# Substitutions in a minibinder against an SCP domain-containing protein

The target is an SCP domain-containing protein from Pentapetalae.

Target sequence: MPSFFHLASALVFILIVSHSCHAQQDYLDAHNTARASVGVEPLTWDDQVAAYAQQYASQLATDCNLVHSHGQYGENLAAGSGDFMTATKAVEMWVDEKQYYHHDSNTCDEGQVCGHYTQVVWRNSVRLGCARVQCNNGGYVVSCNYDPPGNFIGQTPY

Starting binder sequence: MIFITNVPKSKRKKLIKILFEERKKRNEKEPEKINIAILPGGGISLFQGDAVLQLRIIGDKLFNLTEGSEEERKELKKFLKKVLKKLQ

Backbone model:
Amino acid sequence: MPSFFHLASALVFILIVSHSCHAQQDYLDAHNTARASVGVEPLTWDDQVAAYAQQYASQLATDCNLVHSHGQYGENLAAGSGDFMTATKAVEMWVDEKQYYHHDSNTCDEGQVCGHYTQVVWRNSVRLGCARVQCNNGGYVVSCNYDPPGNFIGQTPY
Amino acid sequence: MIFITNVPKSKRKKLIKILFEERKKRNEKEPEKINIAILPGGGISLFQGDAVLQLRIIGDKLFNLTEGSEEERKELKKFLKKVLKKLQ
């Protein structure tokens, strides 16, 4: 009887880990595609950074109201309606700010925001952790955190 | 294309609430779904198919830019106008 129970528990654990790795891989793939396009080393996943992201995203889930944690990590946030706001969609929206960013002058087009993109491609950020949590209104909030943080004023991301 | 509409920063939470409520009502009746995405700093995007209506709040003004097919852009603007009317 213990062998059957252990086998069933291992199968559930394998399925949970496989599903989690797929979500983790979506965050990594989207970040590291953008980083490769500008010659920056890939990020690696960090479970402590991800746990921070999970805890903070859970705090925001009451109404999907995006307020930065102002903690020790760099932080990108997104929210969206229903299953539309996936890991990949969140990162795509951050990376889409590239169209407004001018690397040669380290400037952003007037009236635009580029800080989500510059954090994605921040050379000195090494570790990534992200979470996606459902809000009470049926939306989702996504938090990605970066260690070391990026976006220091006066520095270029790469 | 950019349209300027006055929306004070103090009404941002209410705007987001109304966006989600009206999206739900509309999507219950329409096959072409509208979706919402939000970034910090007042960045709000509405999606329908390949069309996007991007919103920015700068000071007390809401700026928007639309891309996509003419029909989809028209539907997104119609939706936004309904939301803004209810924001008052």

Nothing here is measured in a laboratory: both the structures and the effects of the substitutions are computed predictions.

## 1. F20L

Set against the starting design, the F20L variant is predicted to bind less well. Phe20, in the binder's first helix, rests against target Gly80, Ser81 and Asn137. The variant has no reliable pose, but a smaller leucine plausibly covers this surface less fully than a flat ring does.

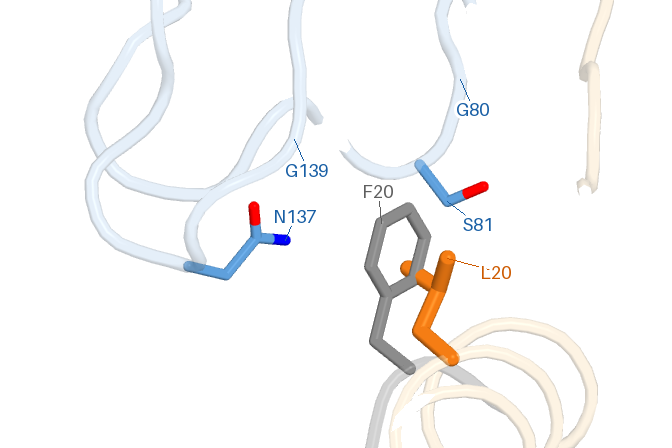
F20L, with the old side chain in gray, the new one in orange, and target Gly80, Ser81, Asn137 and Gly139 in blue. In every panel, a dashed line is a polar contact in that particular model; the description keeps to bonds found in a majority of the models.

## 2. N35V

The prediction for N35V is severely impaired binding. Asn35, in the binder's second strand, hydrogen-bonds to target Ser81 and lies against Phe84. A valine side chain cannot make that bond, which may be why no dependable arrangement of the complex emerges.

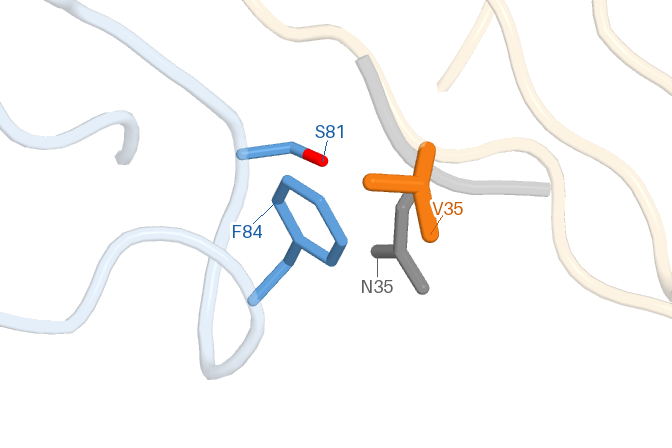
N35V beside target Ser81 and Phe84.

## 3. A37E+P40T

A37E+P40T is expected to impair binding greatly. Binder Ala37 meets Met93 on a target helix, while Pro40, in the loop after the second strand, touches target Leu66, His68 and Leu77. A charged glutamate could be costly beside methionine, but the variant's placement is uncertain and neither substitution is tested alone.

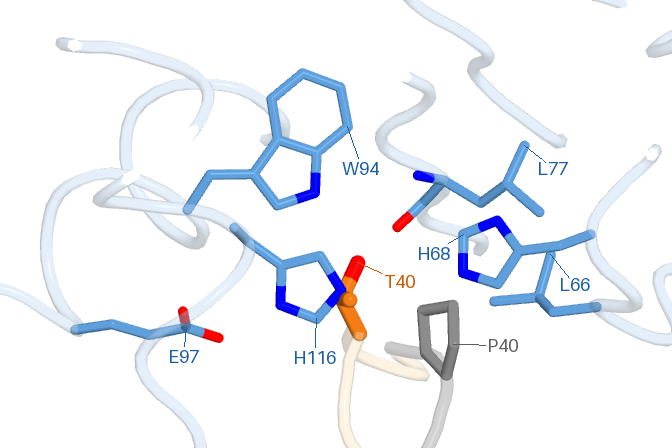
P40T, superposed on the earlier design's pose, near target Leu66, His68 and Leu77.

## 4. N35I+I36M

For N35I+I36M, computed binding shows a large loss relative to the running best. Binder Ile36 bonds to target Ser81 through its backbone, which methionine could also do, whereas isoleucine at 35 gives up a side-chain hydrogen bond. The N35V result makes position 35 the likelier cause, though there is no trustworthy pose to check.

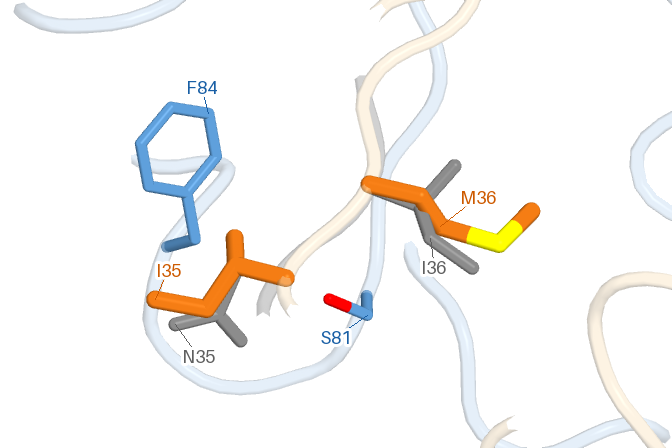
N35I+I36M beside target Ser81 and Phe84.

## 5. L39M+P40N

L39M+P40N yields a binder predicted to be about equivalent to the running best, and is not kept. Binder Met39 retains leucine's contacts with target Met93, Trp94 and His116 but loses Ala78. Binder Asn40 leaves target Leu66 and gains hydrogen bonds to His68, His116 and the Leu77 backbone. The new bonds and the lost packing may cancel.

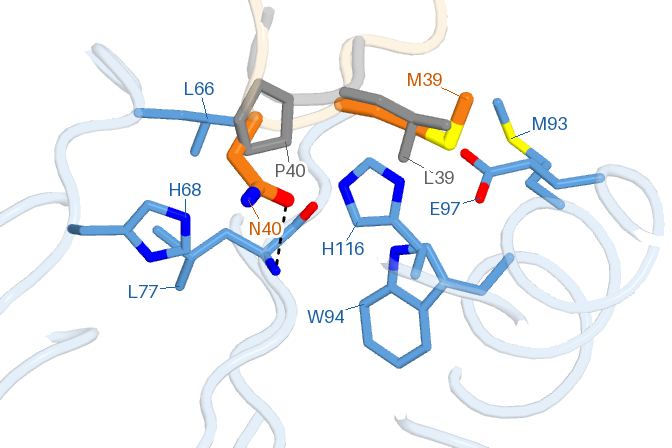
L39M+P40N among target His68, Leu77, Met93, Trp94 and His116.

## 6. N35L+L39V

Compared with the running best, N35L+L39V is far inferior in predicted binding. The variant cannot be placed with confidence. The binder again loses the amide that bonds to target Ser81, and valine at 39 may be too short to span target Ala78, Met93, Trp94 and His116.

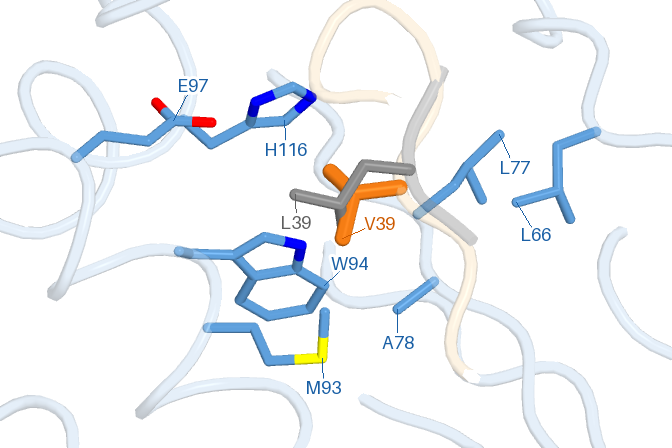
L39V facing target Ala78, Met93, Trp94 and His116.

## 7. I38N

Modelling of I38N gives sharply impaired binding. Binder Ile38 pairs its backbone with Ala79 on a target strand and packs against that residue and target Leu66. No reliable pose results, but a polar amide presumably suits this nonpolar patch poorly.

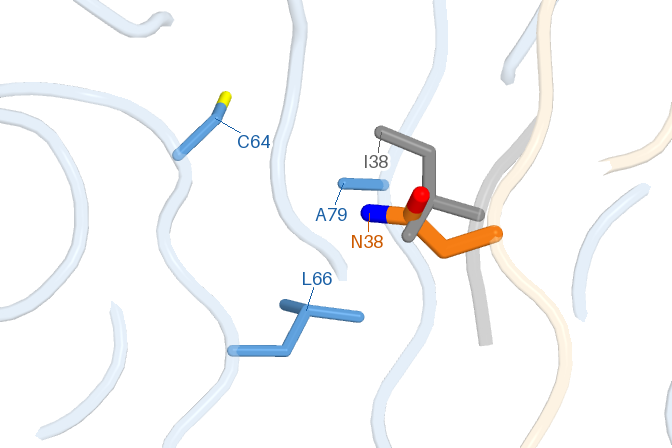
I38N, superposed on the earlier design's pose, near target Cys64, Leu66 and Ala79.

## 8. R56E

R56E is predicted to make little difference to binding, and is not adopted. Arg56, in the binder's fourth strand, only grazes the target loop of Gly111, Gln112 and Val113. Glutamate makes no lasting contact, and binder Ile38 parts from target Leu66. Tolerance of a charge reversal suggests that position 56 contributes little in this design.

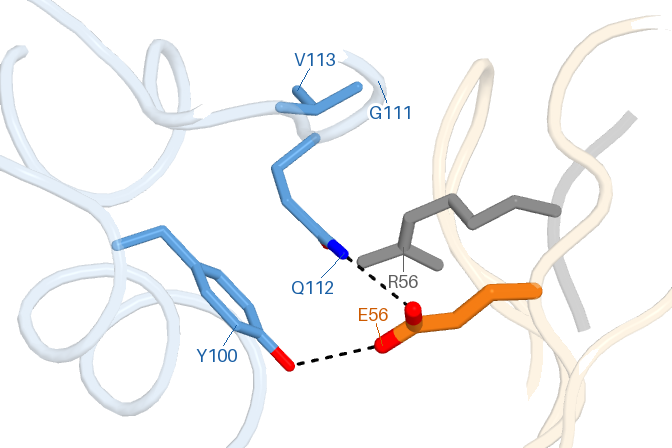
R56E near target Tyr100, Gly111, Gln112 and Val113.

## 9. N35W+P40V

When binding is modelled for N35W+P40V, the result is a large loss. The variant has no well-defined pose. Tryptophan is probably too bulky to reproduce asparagine's bond to target Ser81, while the effect of valine beside target Leu66, His68 and Leu77 cannot be separated out.

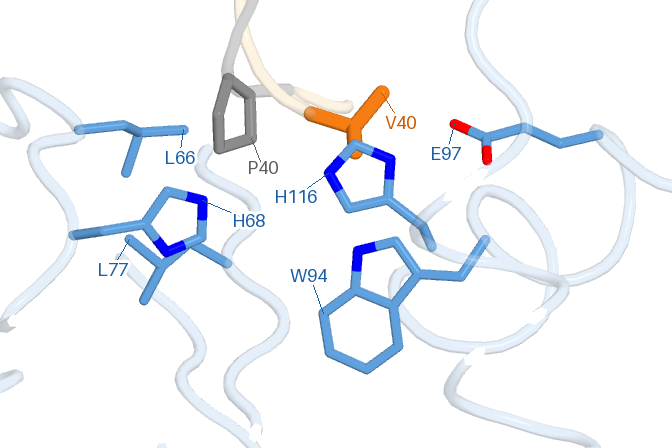
P40V, superposed on the earlier design's pose, near target Leu66, His68 and Leu77.

## 10. I38L+N64I

I38L+N64I yields predicted binding on a par with the running best, which remains the starting design. Binder Leu38 keeps the backbone bond and packing with target Ala79, though not the Leu66 contact. Binder position 64, in the fifth strand, has no steady target contact with either side chain.

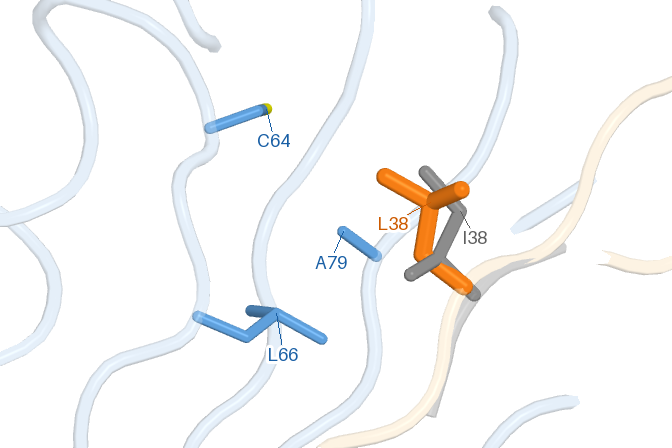
I38L beside target Cys64, Leu66 and Ala79.

## 11. P40D+R56I

Set against the running best, P40D+R56I is superior in predicted binding, and both substitutions are carried forward. Binder Asp40 keeps proline's packing partners and adds hydrogen bonds to target His68, His116 and the Leu77 backbone. Unlike proline, it has a backbone NH to donate, and its carboxylate suits histidine partners. Binder Ile56 rests on target Gly111.

Asparagine made similar bonds in variant 5 without a gain, so the charge, the retained contact with target Leu66 or the accompanying substitutions may account for the difference.

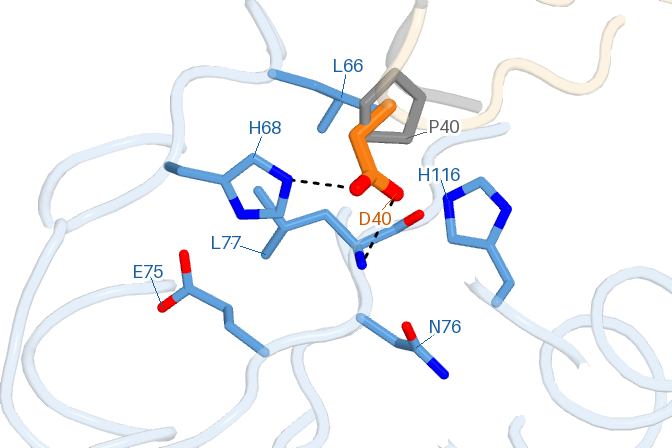
P40D among target Leu66, His68, Leu77 and His116.

## 12. I36N+S45I

The computed outcome for I36N+S45I is greatly impaired binding. Binder Asn36 preserves the backbone bonds to target Ser81, and Ile45, in the third strand, packs against target Met93, which serine only brushed. Elsewhere, binder Phe20 gains target Gly139, but binder Arg23 loses its hydrogen bond to target Ser81, and binder Leu39 parts from target Trp94 and His116. These indirect losses may explain the result, and either substitution could cause them.

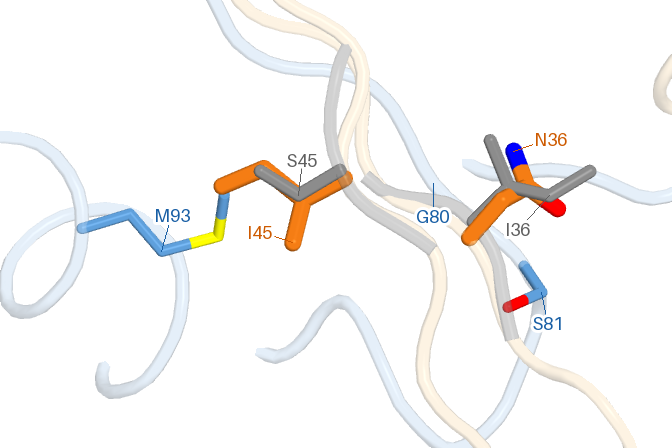
I36N+S45I with target Gly80, Ser81 and Met93.

## 13. L39M+F47D

L39M+F47D is expected to impair binding. Phe47, in the binder's third strand, lies against target Phe84 and Met93, and aspartate holds neither. Binder Met39 keeps target Met93 and Trp94 but loses Ala78 and His116. The binder shifts, and its Ile16 meets target Asn65. Since L39M was tolerated in variant 5, the missing aromatic ring is the likelier cause.

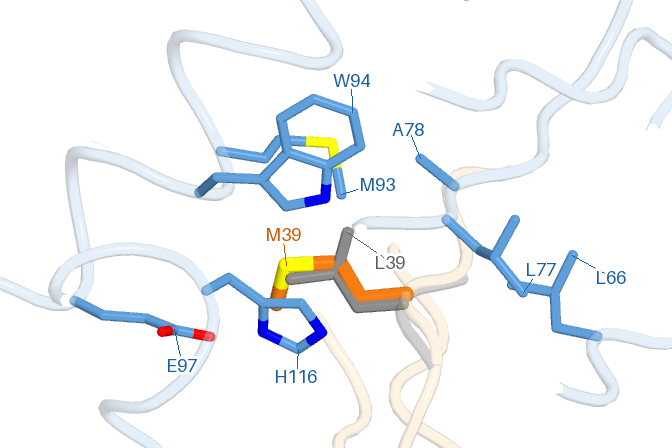
L39M facing target Ala78, Met93, Trp94 and His116.

## 14. G41D

For G41D, modelled binding shows rough parity with the running best, so glycine stays. In the binder's loop, Gly41 scarcely reaches target Val113. Aspartate packs against target Val113 and His116 but sits near the like charge of Glu97, which may offset the added contact.

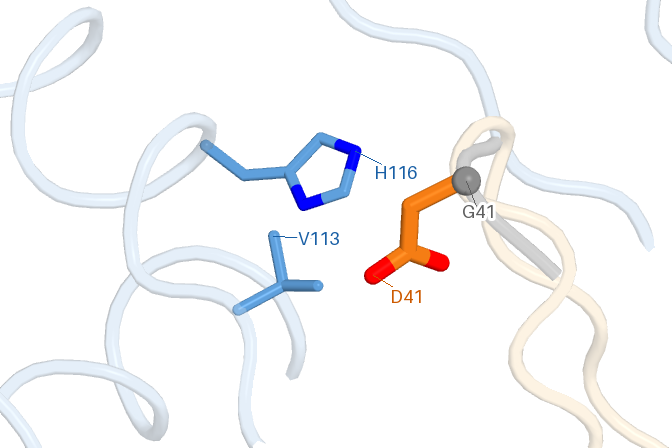
G41D beside target Val113 and His116.

## 15. G41L

G41L yields a binder predicted to be looser. Leucine still only skims target Val113. Binder Phe20 gains target Gly139, but binder Leu39 and Ile58 lose target Trp94 and Gly111, respectively. Because aspartate was tolerated, glycine itself seems dispensable; leucine's nonpolar bulk may instead unsettle its neighbours.

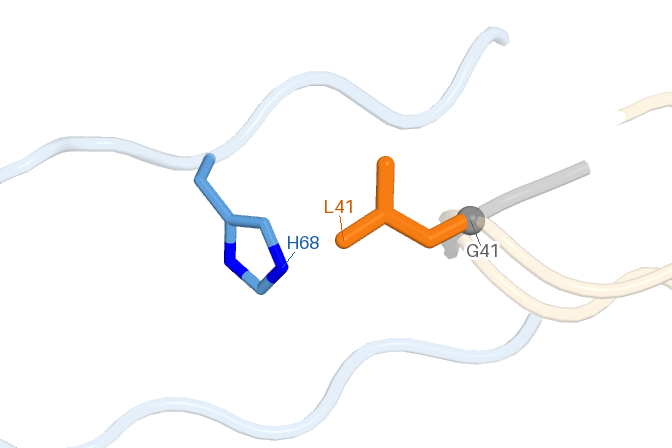
G41L with target His68.

## 16. N35S+A37K

Against the running best, N35S+A37K is computed to bind far more weakly, and its pose is unresolved. Serine may be too short to bond to target Ser81, and lysine puts a long, charged chain where alanine met target Met93. Either could be responsible.

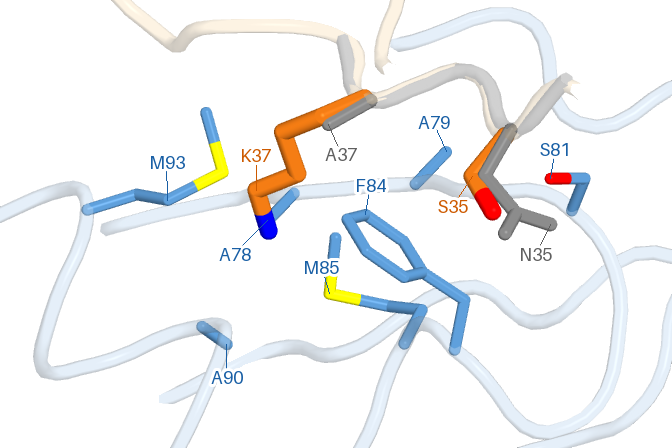
N35S+A37K, superposed on the earlier design's pose, near target Ser81, Phe84 and Met93.

## 17. I38L

The prediction for I38L is improved binding, and it joins the running best. Binder Leu38 keeps the backbone bond to target Ala79 and packs against that residue in place of Leu66; binder Asp40 also leaves target Leu66. Leucine may fit better along the target strand, but the contacts do not clearly explain the gain. In variant 10, paired with N64I and lacking P40D+R56I, it brought no advantage.

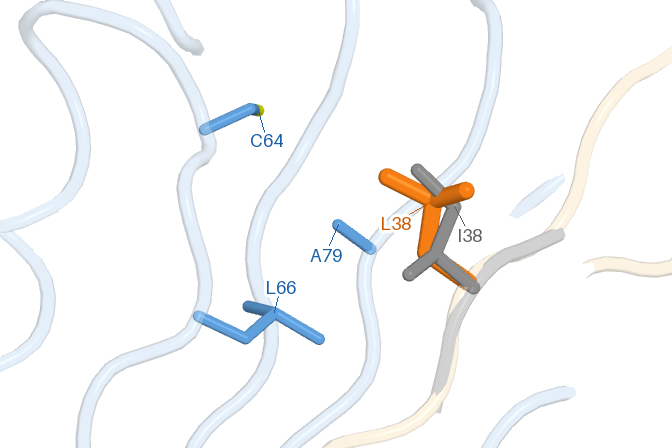
I38L beside target Cys64, Leu66 and Ala79.

## 18. S45F+I56R

S45F+I56R is predicted to improve binding greatly, and both substitutions are kept. Binder Phe45 packs against target Met93, which serine hardly reached. Where Ile56 only brushed the target loop, the restored Arg56 hydrogen-bonds to the backbone of target Gly111 and lies against Val113. Binder Phe20 also gains target Gly139.

Isoleucine at 45 reached Met93 too, in variant 12, so that contact alone does not ensure a gain. The ring's shape may matter, but neither substitution is isolated here.

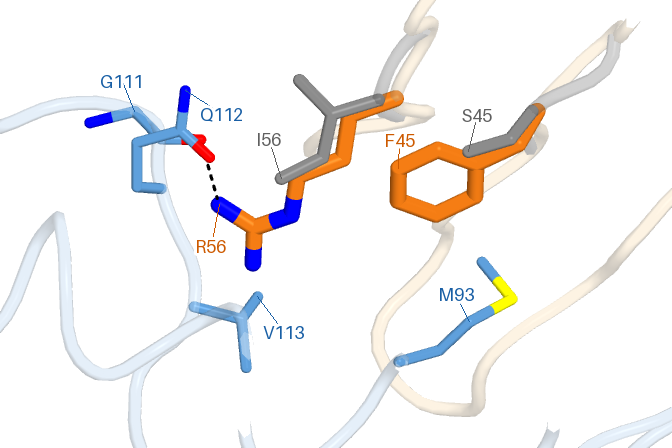
S45F+I56R with target Met93, Gly111, Gln112 and Val113.

## The best design

Variant 18 is the best overall, with predicted binding far above that of the start and a confidently modelled interface. Its net substitutions are I38L+P40D+S45F.

Final sequence: MIFITNVPKSKRKKLIKILFEERKKRNEKEPEKINIALLDGGGIFLFQGDAVLQLRIIGDKLFNLTEGSEEERKELKKFLKKVLKKLQ

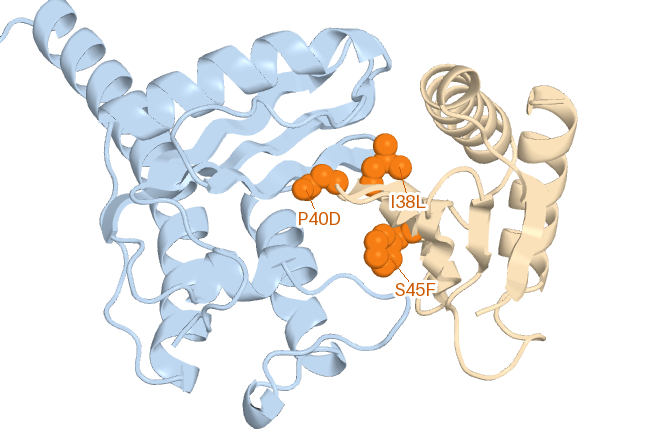
The final complex, with the target in pale blue, the binder in pale orange and the side chains that differ from the start as orange spheres.

## What this target wants from a binder

The predictions favor a binder strand whose backbone, at positions 36 and 38, pairs with target Ser81 and Ala79. Along it they favor asparagine at 35 to bond with target Ser81, a small alanine at 37 against Met93, leucine at 38 against Ala79, and leucine at 39 to reach Ala78, Met93, Trp94 and His116. In the following binder loop, Asp40 supplies hydrogen bonds to target His68, His116 and Leu77.

Around this strand, the favored design uses aromatic rings: binder Phe20 covers target Gly80 and Ser81, while binder Phe45 and Phe47 together cover target Met93 and Phe84. Polar side chains complete the interface. Binder Lys13 forms a salt bridge with target Asp63, Arg23 bonds to target Ser81, Gln54 to target Tyr100 and Gln112, and Arg56 to target Gly111.

The predictions argue against replacing binder Asn35, and against asparagine at 38 or leucine at 20 or 41. Charges at 37 or 47 and replacements of binder Ile36 also look unfavorable, although that evidence comes only from paired substitutions.